Student: The target is a helix-turn-helix protein from Pseudomonadota, possibly one domain of a longer chain, and the binder is a 92-residue minibinder. Here are the two chains.
Target sequence: MAHRMRLSPASLRRSLRAEGQSYQVIKDELRAAIARSLLRESSLTVAEIAVEVGFAEPSAFYRAFRSWTGMSPGDLRSSSGNMDG
Starting binder sequence: EREREIRAALESLRDFVRRLEAAVRRGEDPPPEIMPAFARAWRSLEERIRRLPPGENPELMRLHRAIGRLVLRKPRLEEVREVREELDRFLA

Co-folded model of the target and the binder:
């Protein structure tokens, strides 16, 4: 394609938008990873963990965490470290 | 080997934290283009930590989480400086 060497205005805008979307995906992955770590390794309440990972309200965190993991934060905490036989 | 890989990831993360510290000191947002490199280094360190025996290095695990938190909410300069100083001590 002869146009590979020169970006169109639409292609340039799409590339810049993709960088912004990548940033948000990375932040969501970090939130999920940190939330799981705090649930397993700390005595913080779920409300405190929500604040630590950047949610203004615990209800938003509950919904996001369930979307990411398929579990509630409470379910993960009770199942992660104390489910040994 | 494993220590070398952990050190390399920490050095990359220290470079990011230094750039974040400079940006916060100037009252600016960090450039968004450094985030892919940060994410790669942070995930690489997570993978290395996962290979360690459970509870092997709790200080490293705390530092890894503290670095991640710097990008989840707008950090204060003191928070960034403390993480950078911990990285400097760890890599000394």
């Amino acid at each position: 394609m002869a146009h590979r060497m020169r970006l169109s205005p639409a292609s340039l805008r799409r590339s810049l938008r993709a960088e912004g979307q990548s940033y948000q995906v990375i932040k969501d992955e970090l939130r999920a990873a940190i939330a799981r770590s705090l649930l397993r390794e700390s005595s913080l309440t779920v409300a405190e963990i929500a604040v630590e990972v950047g949610f203004a309200e615990p209800s938003a965190f509950y919904r996001a965490f369930r979307s990411w993991t398929g579990m509630s934060p409470g379910d993960l905490r009770s199942s992660s470290g104390n489910m040994d036989g | 080997e494993r220590e070398r890989e952990i050190r390399a990831a920490l050095e990359s993360l220290r470079d990011f934290v230094r750039r974040l510290e400079a940006a916060v000191r100037r009252g600016e947002d960090p450039p968004p283009e450094i985030m892919p490199a940060f994410a790669r280094a942070w995930r690489s360190l997570e993978e290395r930590i996962r290979r360690l025996p459970p509870g092997e290095n709790p200080e490293l695990m705390r530092l890894h989480r503290a670095i991640g938190r710097l990008v989840l909410r707008k950090p204060r300069l003191e928070e960034v400086r403390e993480v950078r100083e911990e990285l400097d001590r760890f890599l000394a």
How does the starting design sit on the target?

Tutor: The model gives it no pose reliable enough to read, so no contact can be assigned to any of its residues. Whether a change helps or hurts binding is a computed forecast throughout, and so are the structures; no experiment has checked either.

Student: Take M35I/R48A/L72V first. Met35 and Arg48 are on the binder's helix 2 and Leu72 is on helix 3. What do these mutations do?

Tutor: Together they are predicted to be neutral, so the starting design remains the reference. Neither the old residues nor the new ones have a trustworthy placement, so the contacts offer no explanation. Two of the swaps merely exchange one hydrophobic side chain for another.

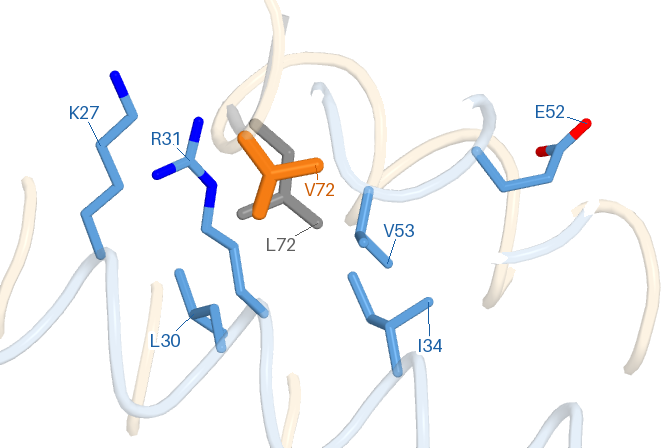
L72V on the binder, with the old side chain gray, the new one orange and target residues including Leu30, Arg31, Ile34 and Val53 blue. Only one of the repeated predictions is pictured each time, with dashes for its possible hydrogen bonds; some don't hold up in repeat predictions, and the text doesn't count them.

Student: What about M35E/R69A/R73L? That puts a negative charge on helix 2 and removes two positive ones, at Arg69 on helix 3 and at Arg73 in the loop after it.

Tutor: This design is a poorer predicted binder than the reference. Again there is no dependable pose before or after, so the loss can't be traced to a contact or to any one of the three mutations.

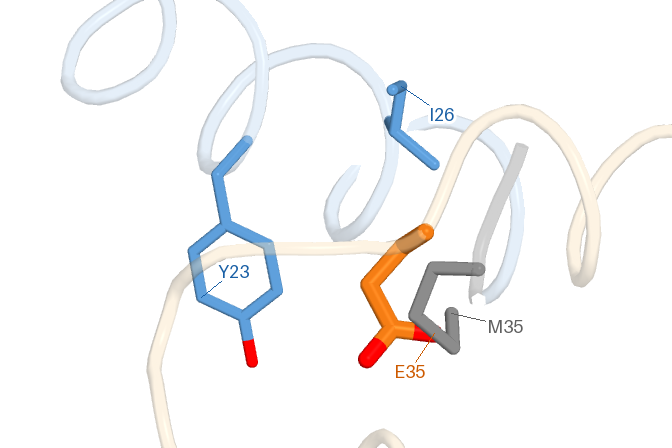
M35E on the binder, shown with target Tyr23 and Ile26.

Student: Now I49L/R69I/L72V, with Ile49 on helix 2 and the other two on helix 3. The reference still has no readable contacts there. How does it rank?

Tutor: Much higher, and it becomes the new reference. A readable interface now appears: Ile69 packs against the target's Ile34, while Val72 packs against Leu30, Arg31, Ile34 and Val53 and makes a backbone hydrogen bond to Arg31. Leu49 has no lasting contact with the target. A likely reason is that position 69 trades a charge for a greasy side chain beside a greasy target residue. L72V brought no gain in its earlier company, but the three mutations aren't separated here.

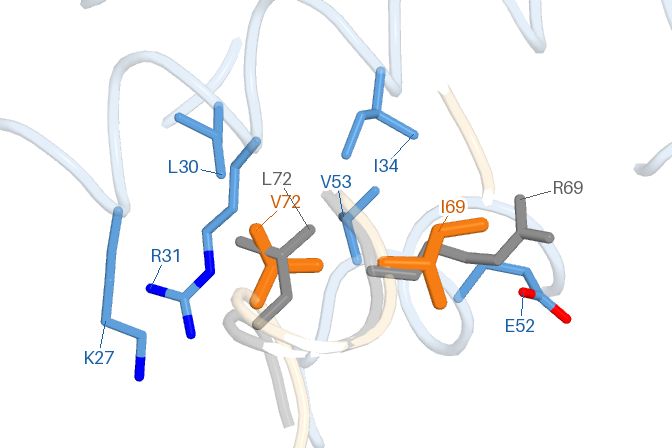
R69I and L72V on the binder, shown with target residues including Leu30, Ile34 and Val53.

Student: With contacts to read, consider M35R/R43E/P75A. In the reference, Met35 packs on the target's Tyr23 and Ile26, Arg43 forms a salt bridge with its Glu29, and Pro75, in a loop, has no settled contact.

Tutor: The predictions rank this design lower, so the reference stands. Arg35 keeps Tyr23 but loses Ile26, and Glu43 now sits near Glu29 with the same charge. Repulsion there probably contributes. Contacts from Phe38 to Leu30 and from Arg65 to Ile34 disappear as well, so the blame can't be assigned to one mutation.

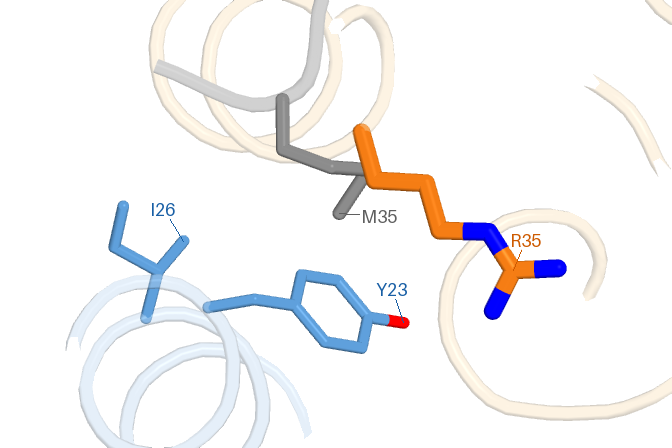
M35R on the binder, shown with target Tyr23 and Ile26.

Student: Next is E46L/V71D/R73I. Glu46, on helix 2, only grazes the target's Ala33. Val71, on helix 3, packs on Leu30. Arg73 packs on Glu52, forms a salt bridge with it and hydrogen-bonds to its backbone.

Tutor: A large predicted loss. The model no longer places the binder reliably, so there are no new contacts to compare. One plausible factor is charge: Ile73 cannot pair with Glu52 as Arg73 does. V71D also puts a charge where a greasy residue met Leu30, and the two effects can't be told apart.

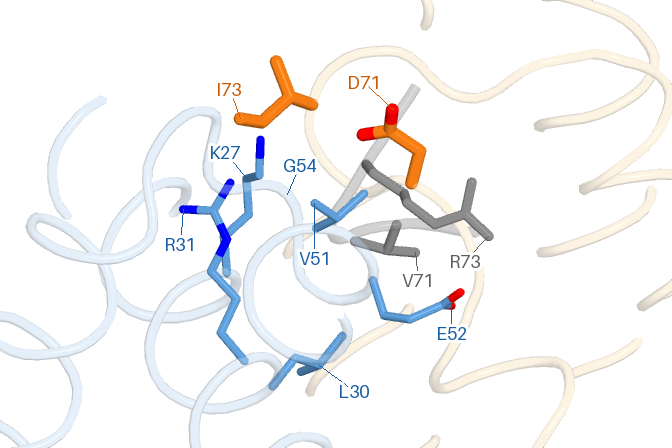
V71D and R73I on the binder, laid onto the reference's pose, with target residues including Leu30, Glu52 and Gly54.

Student: And F38V/E46M/V71T? Phe38, on helix 2, packs on the target's Leu30, as does Val71, while Glu46 is still only grazing Ala33.

Tutor: It comes out as a poorer predicted binder than the reference. Val38 and Met46 hold no stable contact, and Thr71 just skims Lys27, Leu30 and Ile34. Valine is smaller than phenylalanine and threonine is more polar than valine, so weaker greasy contact with Leu30 is a reasonable inference, with the shares unknown.

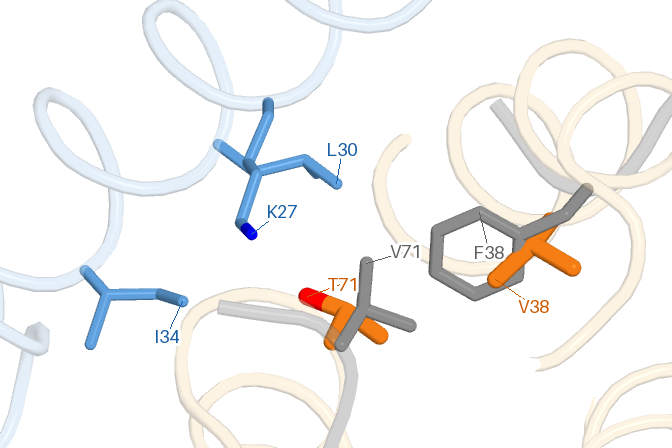
F38V and V71T on the binder, shown with target Lys27, Leu30 and Ile34.

Student: How about P32D/R65V/V83T? Pro32, on helix 2, packs on the target's Glu19. Arg65, on helix 3, packs on Ile34 and Leu38, hydrogen-bonds to Ser37 and forms a salt bridge with Glu41. Val83, on helix 4, has no firm contact.

Tutor: The combination is predicted to be deleterious, and the reference is kept. Val65 retains only the packing on Leu38, Asp32 lightly touches Tyr23, and Thr83 adds nothing. Valine has no charge to offer Glu41, which may explain part of the loss. Ile69 also loses its packing on Ile34.

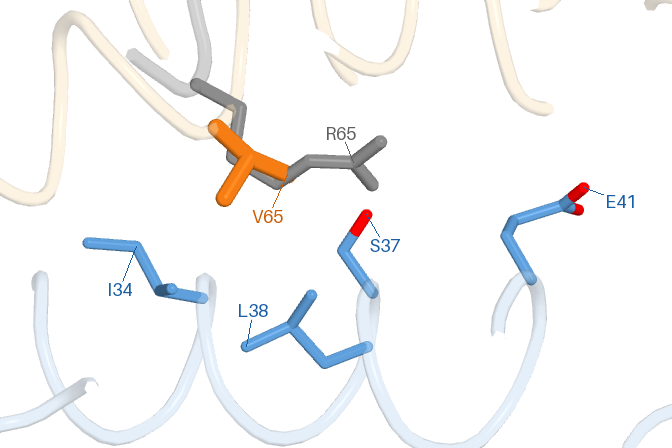
R65V on the binder, shown with target Ile34, Ser37, Leu38 and Glu41.

Student: R65V comes up again in M35I/W42F/R65V. In the reference, Met35 packs on the target's Tyr23 and Ile26, Trp42 on helix 2 packs on Leu30, Ala33 and Ile34, and Arg65 has the contacts you just heard.

Tutor: This one also ranks lower than the reference. Ile35 preserves both of Met35's contacts. Phe42 reaches only Leu30, and Val65 again keeps only Leu38. The likeliest causes are therefore the smaller aromatic ring at 42 and the missing charge at 65, though nothing here separates them.

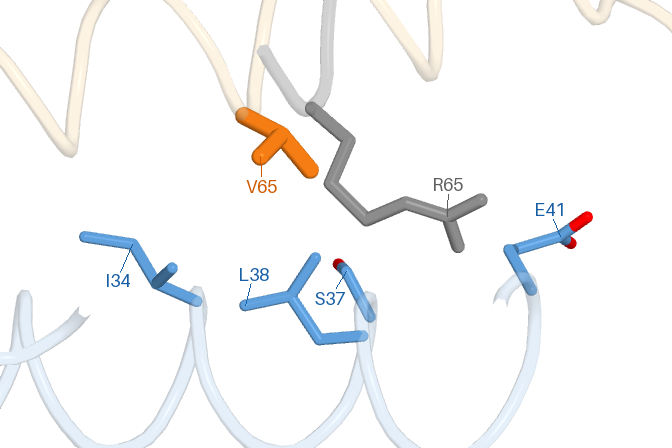
R65V on the binder, shown with target Ile34, Ser37, Leu38 and Glu41.

Student: Then R43K/M61L/R65F. Arg43 pairs with the target's Glu29, Met61 on helix 3 has a marginal contact with Glu41, and Arg65 is as before.

Tutor: Another predicted loss, with the reference unchanged. Lys43 keeps the salt bridge with Glu29, and Leu61 has no steady contact. Phe65 still packs on Ile34 and Leu38 but gives up Ser37 and Glu41. That suggests packing alone doesn't replace arginine's polar and charged contacts at 65.

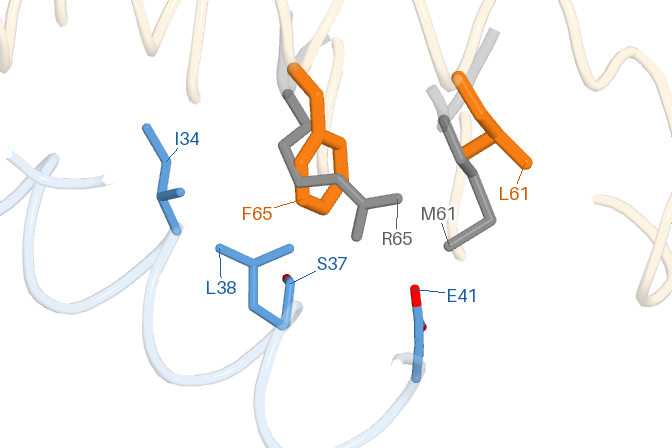
M61L and R65F on the binder, shown with target Ile34, Ser37, Leu38 and Glu41.

Student: Let's try E33L/P36R/R73K. On helix 2, Glu33 has no steady contact and Pro36 makes slight contact with the target's Ile26. Arg73 has its packing, salt bridge and hydrogen bond at Glu52.

Tutor: The net effect is predicted to be neutral, so the reference isn't replaced. Arg36 gains a hydrogen bond to Ser22. Lys73 leaves Glu52, hydrogen-bonding to the backbone of Val51 and packing on Gly54, while Leu33 stays without a steady contact. Perhaps the new contacts offset the lost ones; lysine does at least keep the positive charge at 73.

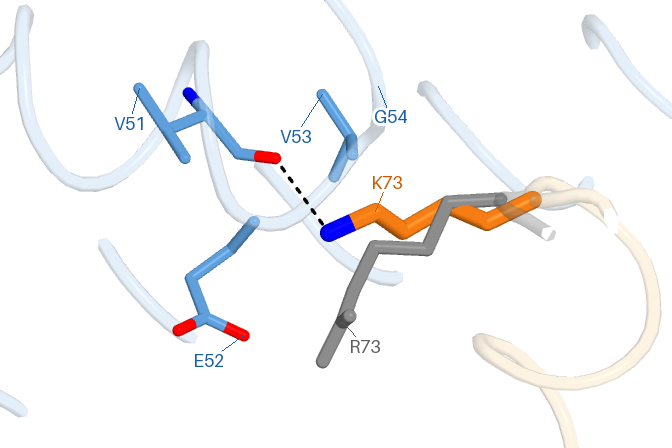
R73K on the binder, shown with target Val51, Glu52, Val53 and Gly54.

Student: What of P32H/R65V/I69N? Pro32 packs on the target's Glu19, Arg65 holds Ser37 and Glu41 as well as its packing, and Ile69 packs on Ile34.

Tutor: The design falls far below the reference in the predictions. His32 moves to Tyr23, Val65 keeps just Leu38, and Asn69 hydrogen-bonds to Glu52 instead of packing on Ile34. Polar asparagine is a poor match for greasy Ile34, a probable contributor alongside the lost charge at 65. Val72 also loses its contact with Val53.

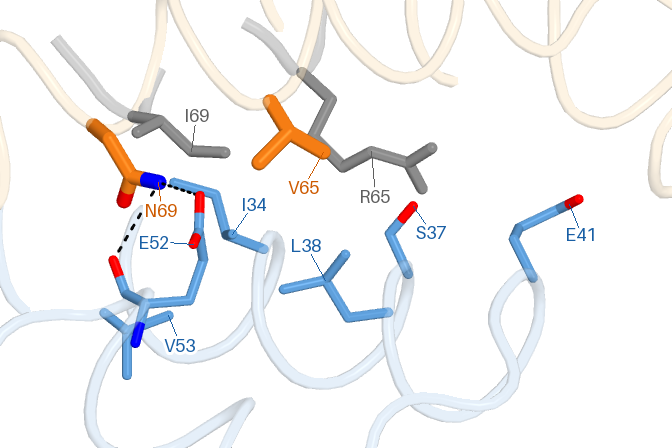
R65V and I69N on the binder, shown with target residues including Ile34, Glu41 and Glu52.

Student: And P32F/M35E/R73E? The old residues contact the target's Glu19 from Pro32, Tyr23 and Ile26 from Met35, and Glu52 from Arg73.

Tutor: It is a much poorer predicted binder. No reliable pose survives, so the new side chains can't be assigned contacts. R73E would replace an attractive charge pair at Glu52 with two negative charges, which is a likely problem, but M35E and P32F came with it.

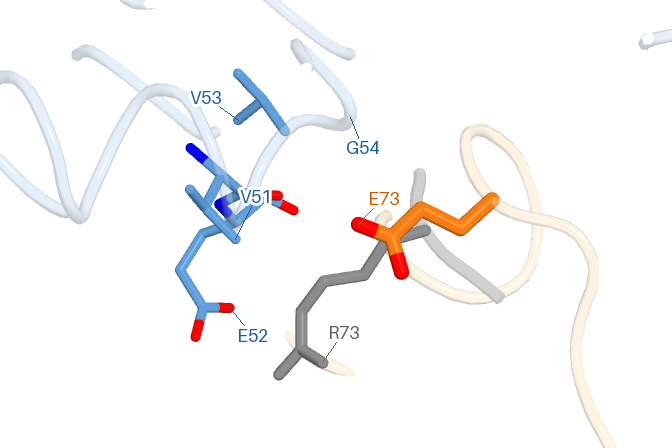
R73E on the binder, shown with target Val51, Glu52, Val53 and Gly54.

Student: Now P36I/F38P/I69F. Pro36 just reaches the target's Ile26, Phe38 packs on Leu30, and Ile69 packs on Ile34.

Tutor: This is predicted to be strongly deleterious. Some contacts actually grow: Ile36 packs on Glu19 and Tyr23, and Phe69 on Ile34 and Glu52. Pro38, however, has no lasting contact, and Met35 and Arg65 lose packing too. Proline inside a helix tends to disrupt it, so F38P is a suspect, not a proven cause.

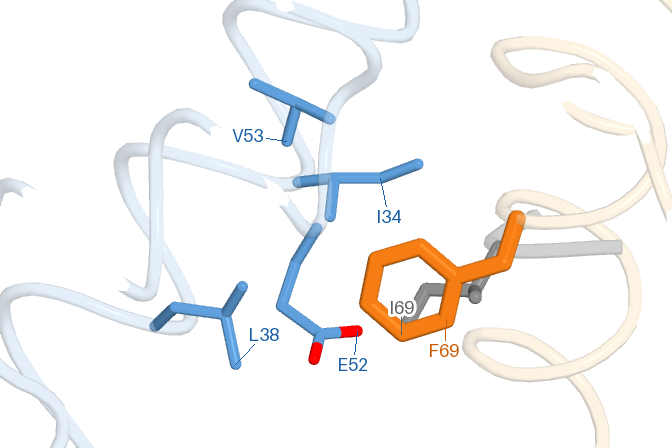
I69F on the binder, shown with target Ile34, Leu38, Glu52 and Val53.

Student: Next, L20I/P32D/M35I. Leu20 is on helix 1 with no settled target contact, Pro32 packs on the target's Glu19, and Met35 packs on Tyr23 and Ile26.

Tutor: This design ranks higher and takes over as the reference. Asp32 packs on Tyr23, Ile35 packs on Ile26 and Lys27, and Pro36 now packs on Tyr23 and Ile26. Arg43 loses its salt bridge with Glu29, though, so the contacts don't give a clean explanation. P32D and M35I each appeared earlier without a gain, which leaves the combination as the thing to credit.

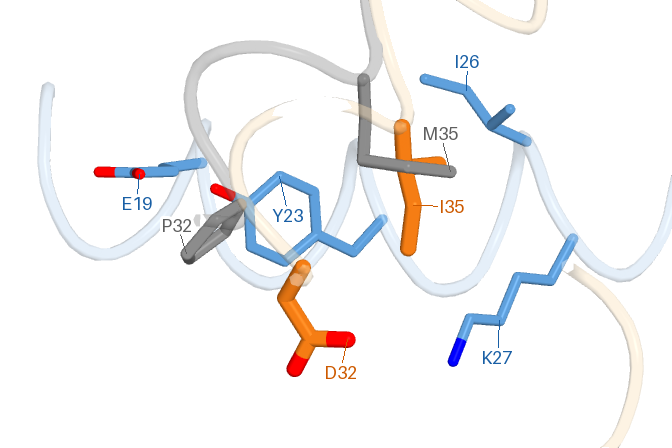
P32D and M35I on the binder, shown with target Glu19, Tyr23, Ile26 and Lys27.

Student: From this new reference, what about R43M/V72N? Arg43 now hydrogen-bonds to the backbone of the target's Glu29. Val72 packs on Leu30, Arg31, Ile34 and Val53, with its backbone hydrogen bond to Arg31.

Tutor: The predicted loss is large, and the pose can no longer be trusted. Asparagine is polar where valine met several greasy side chains, a reasonable suspect. R43M also removes a positive charge near Glu29, so the two can't be untangled.

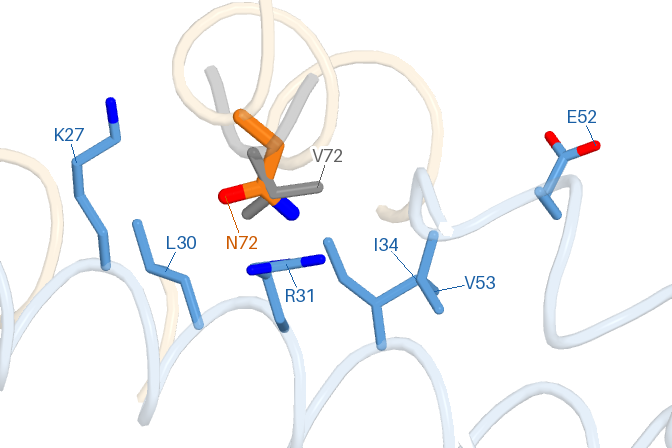
V72N on the binder, shown with target residues including Leu30, Arg31, Ile34 and Val53.

Student: And E33R/W42H/R73M? Glu33 brushes the target's Tyr23, and Trp42 packs on Leu30, Ala33 and Ile34. Arg73 has its salt bridge and backbone hydrogen bond at Glu52 and packs on Gly54.

Tutor: It ranks far lower. Arg33 has no steady contact, His42 keeps only Leu30, and Met73 keeps only Gly54. Histidine is smaller and more polar than tryptophan, and methionine can't pair with Glu52, so both probably matter.

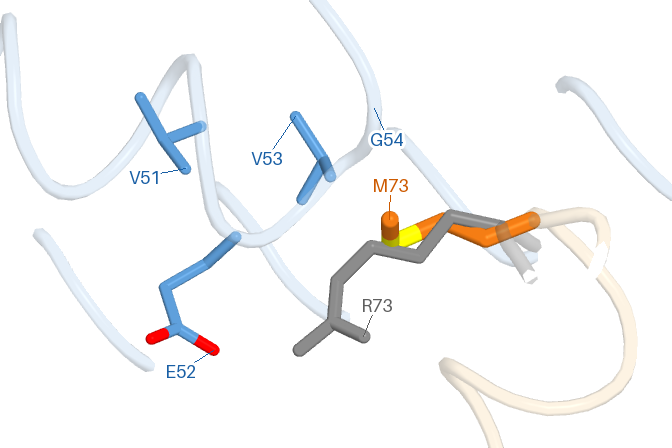
R73M on the binder, shown with target Val51, Glu52, Val53 and Gly54.

Student: How does P36A/I69F/V72E fare? Pro36 packs on the target's Tyr23 and Ile26, Ile69 on Ile34, and Val72 on the same cluster as before.

Tutor: Very badly in the predictions, and the reference stays put. The model finds no dependable pose. Glutamate would set a charge among Leu30, Ile34 and Val53, the likeliest difficulty, but the other two mutations may share the blame.

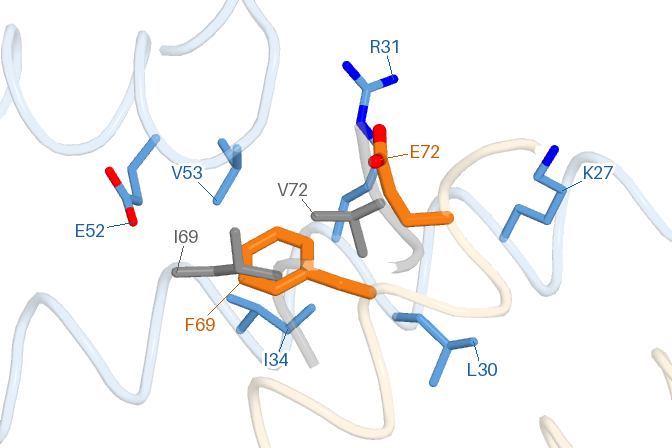
I69F and V72E on the binder, shown with target residues including Leu30, Ile34, Glu52 and Val53.

Student: What about R43K/M61R? Arg43 hydrogen-bonds to the backbone of the target's Glu29, and Met61 has slight contact with Glu41.

Tutor: The pair is predicted to be beneficial, and this design becomes the reference. Arg61 forms a salt bridge with Glu41, while Lys43 has only a light touch on Glu29. The new opposite-charge pair is the probable source of the gain, though R43K wasn't tested apart from it.

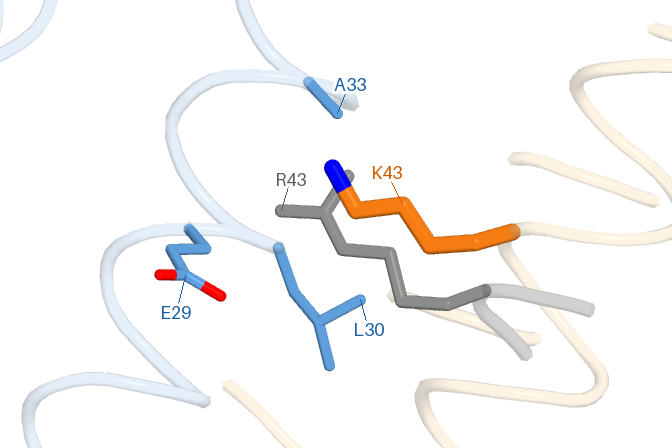
R43K on the binder, shown with target Glu29, Leu30 and Ala33.

Student: And F16V/W42F/L60A? Phe16 on helix 1 and Leu60 on helix 3 have no steady target contact, while Trp42 packs on the target's Leu30, Ala33 and Ile34.

Tutor: A steep predicted drop, so the reference holds. Phe42 keeps Leu30 and Ile34 but loses Ala33. Arg65 loses its hydrogen bond to Ser37, and Ile69 its packing on Ile34. The smaller ring at 42 may contribute. F16V and L60A also shrink greasy side chains away from the target, and their effect can't be read from the contacts.

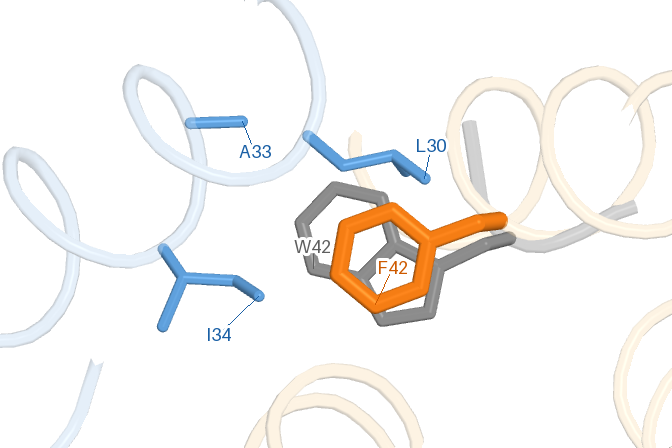
W42F on the binder, shown with target Leu30, Ala33 and Ile34.

Student: So which design is best overall, and how does it sit?

Tutor: The one carrying R43K/M61R on top of the earlier gains. It ranks far above the starting design and has a confident modelled interface. Asp32 now also shows a salt bridge with the target's Lys27.
Final binder sequence: EREREIRAALESLRDFVRRIEAAVRRGEDPPDEIIPAFARAWKSLEERLRRLPPGENPELRRLHRAIGILVVRKPRLEEVREVREELDRFLA

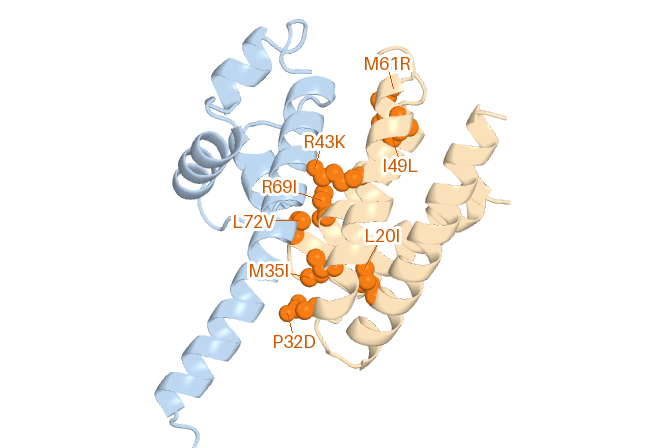
The whole final complex, with the target pale blue, the binder pale orange and the side chains that differ from the start as orange spheres.

Student: What does this target seem to want from a binder?

Tutor: The predictions favor a greasy core with charges around it. For the core, they favor Phe38 and Trp42 on helix 2, and Ile69 and Val72 on helix 3, against the target's Leu30, Ala33, Ile34 and Val53. Every replacement tried at 38 or 42 came in a lower-ranked design, as did asparagine or phenylalanine at 69 and asparagine or glutamate at 72. Position 71 looks similar, since aspartate and threonine both came with losses.

Around that core, positive side chains suit the target's acidic residues. Arg65 faces Ser37 and Glu41, and all four designs that replaced it ranked lower. Arg61 also pairs with Glu41. Arg73 meets Glu52; lysine there came out neutral, whereas leucine, isoleucine, methionine and glutamate accompanied losses. At 43, near Glu29, a positive residue seems the safer choice: glutamate and methionine came with losses, while lysine appeared in one loss and one gain.

At the other end of the site, by Tyr23, Ile26 and Lys27, position 35 favors an uncharged, greasy side chain, and Asp32 works in the final combination. Phenylalanine and histidine at 32 came with large losses. Position 36 is less clear: arginine was neutral, while isoleucine and alanine came with losses.

What to avoid, then, is polar or charged residues in the core, negative charge facing Glu29 or Glu52, and trading away Arg65. Nearly all of this rests on mutations made together, so each lesson is a lead to test singly, not a settled rule.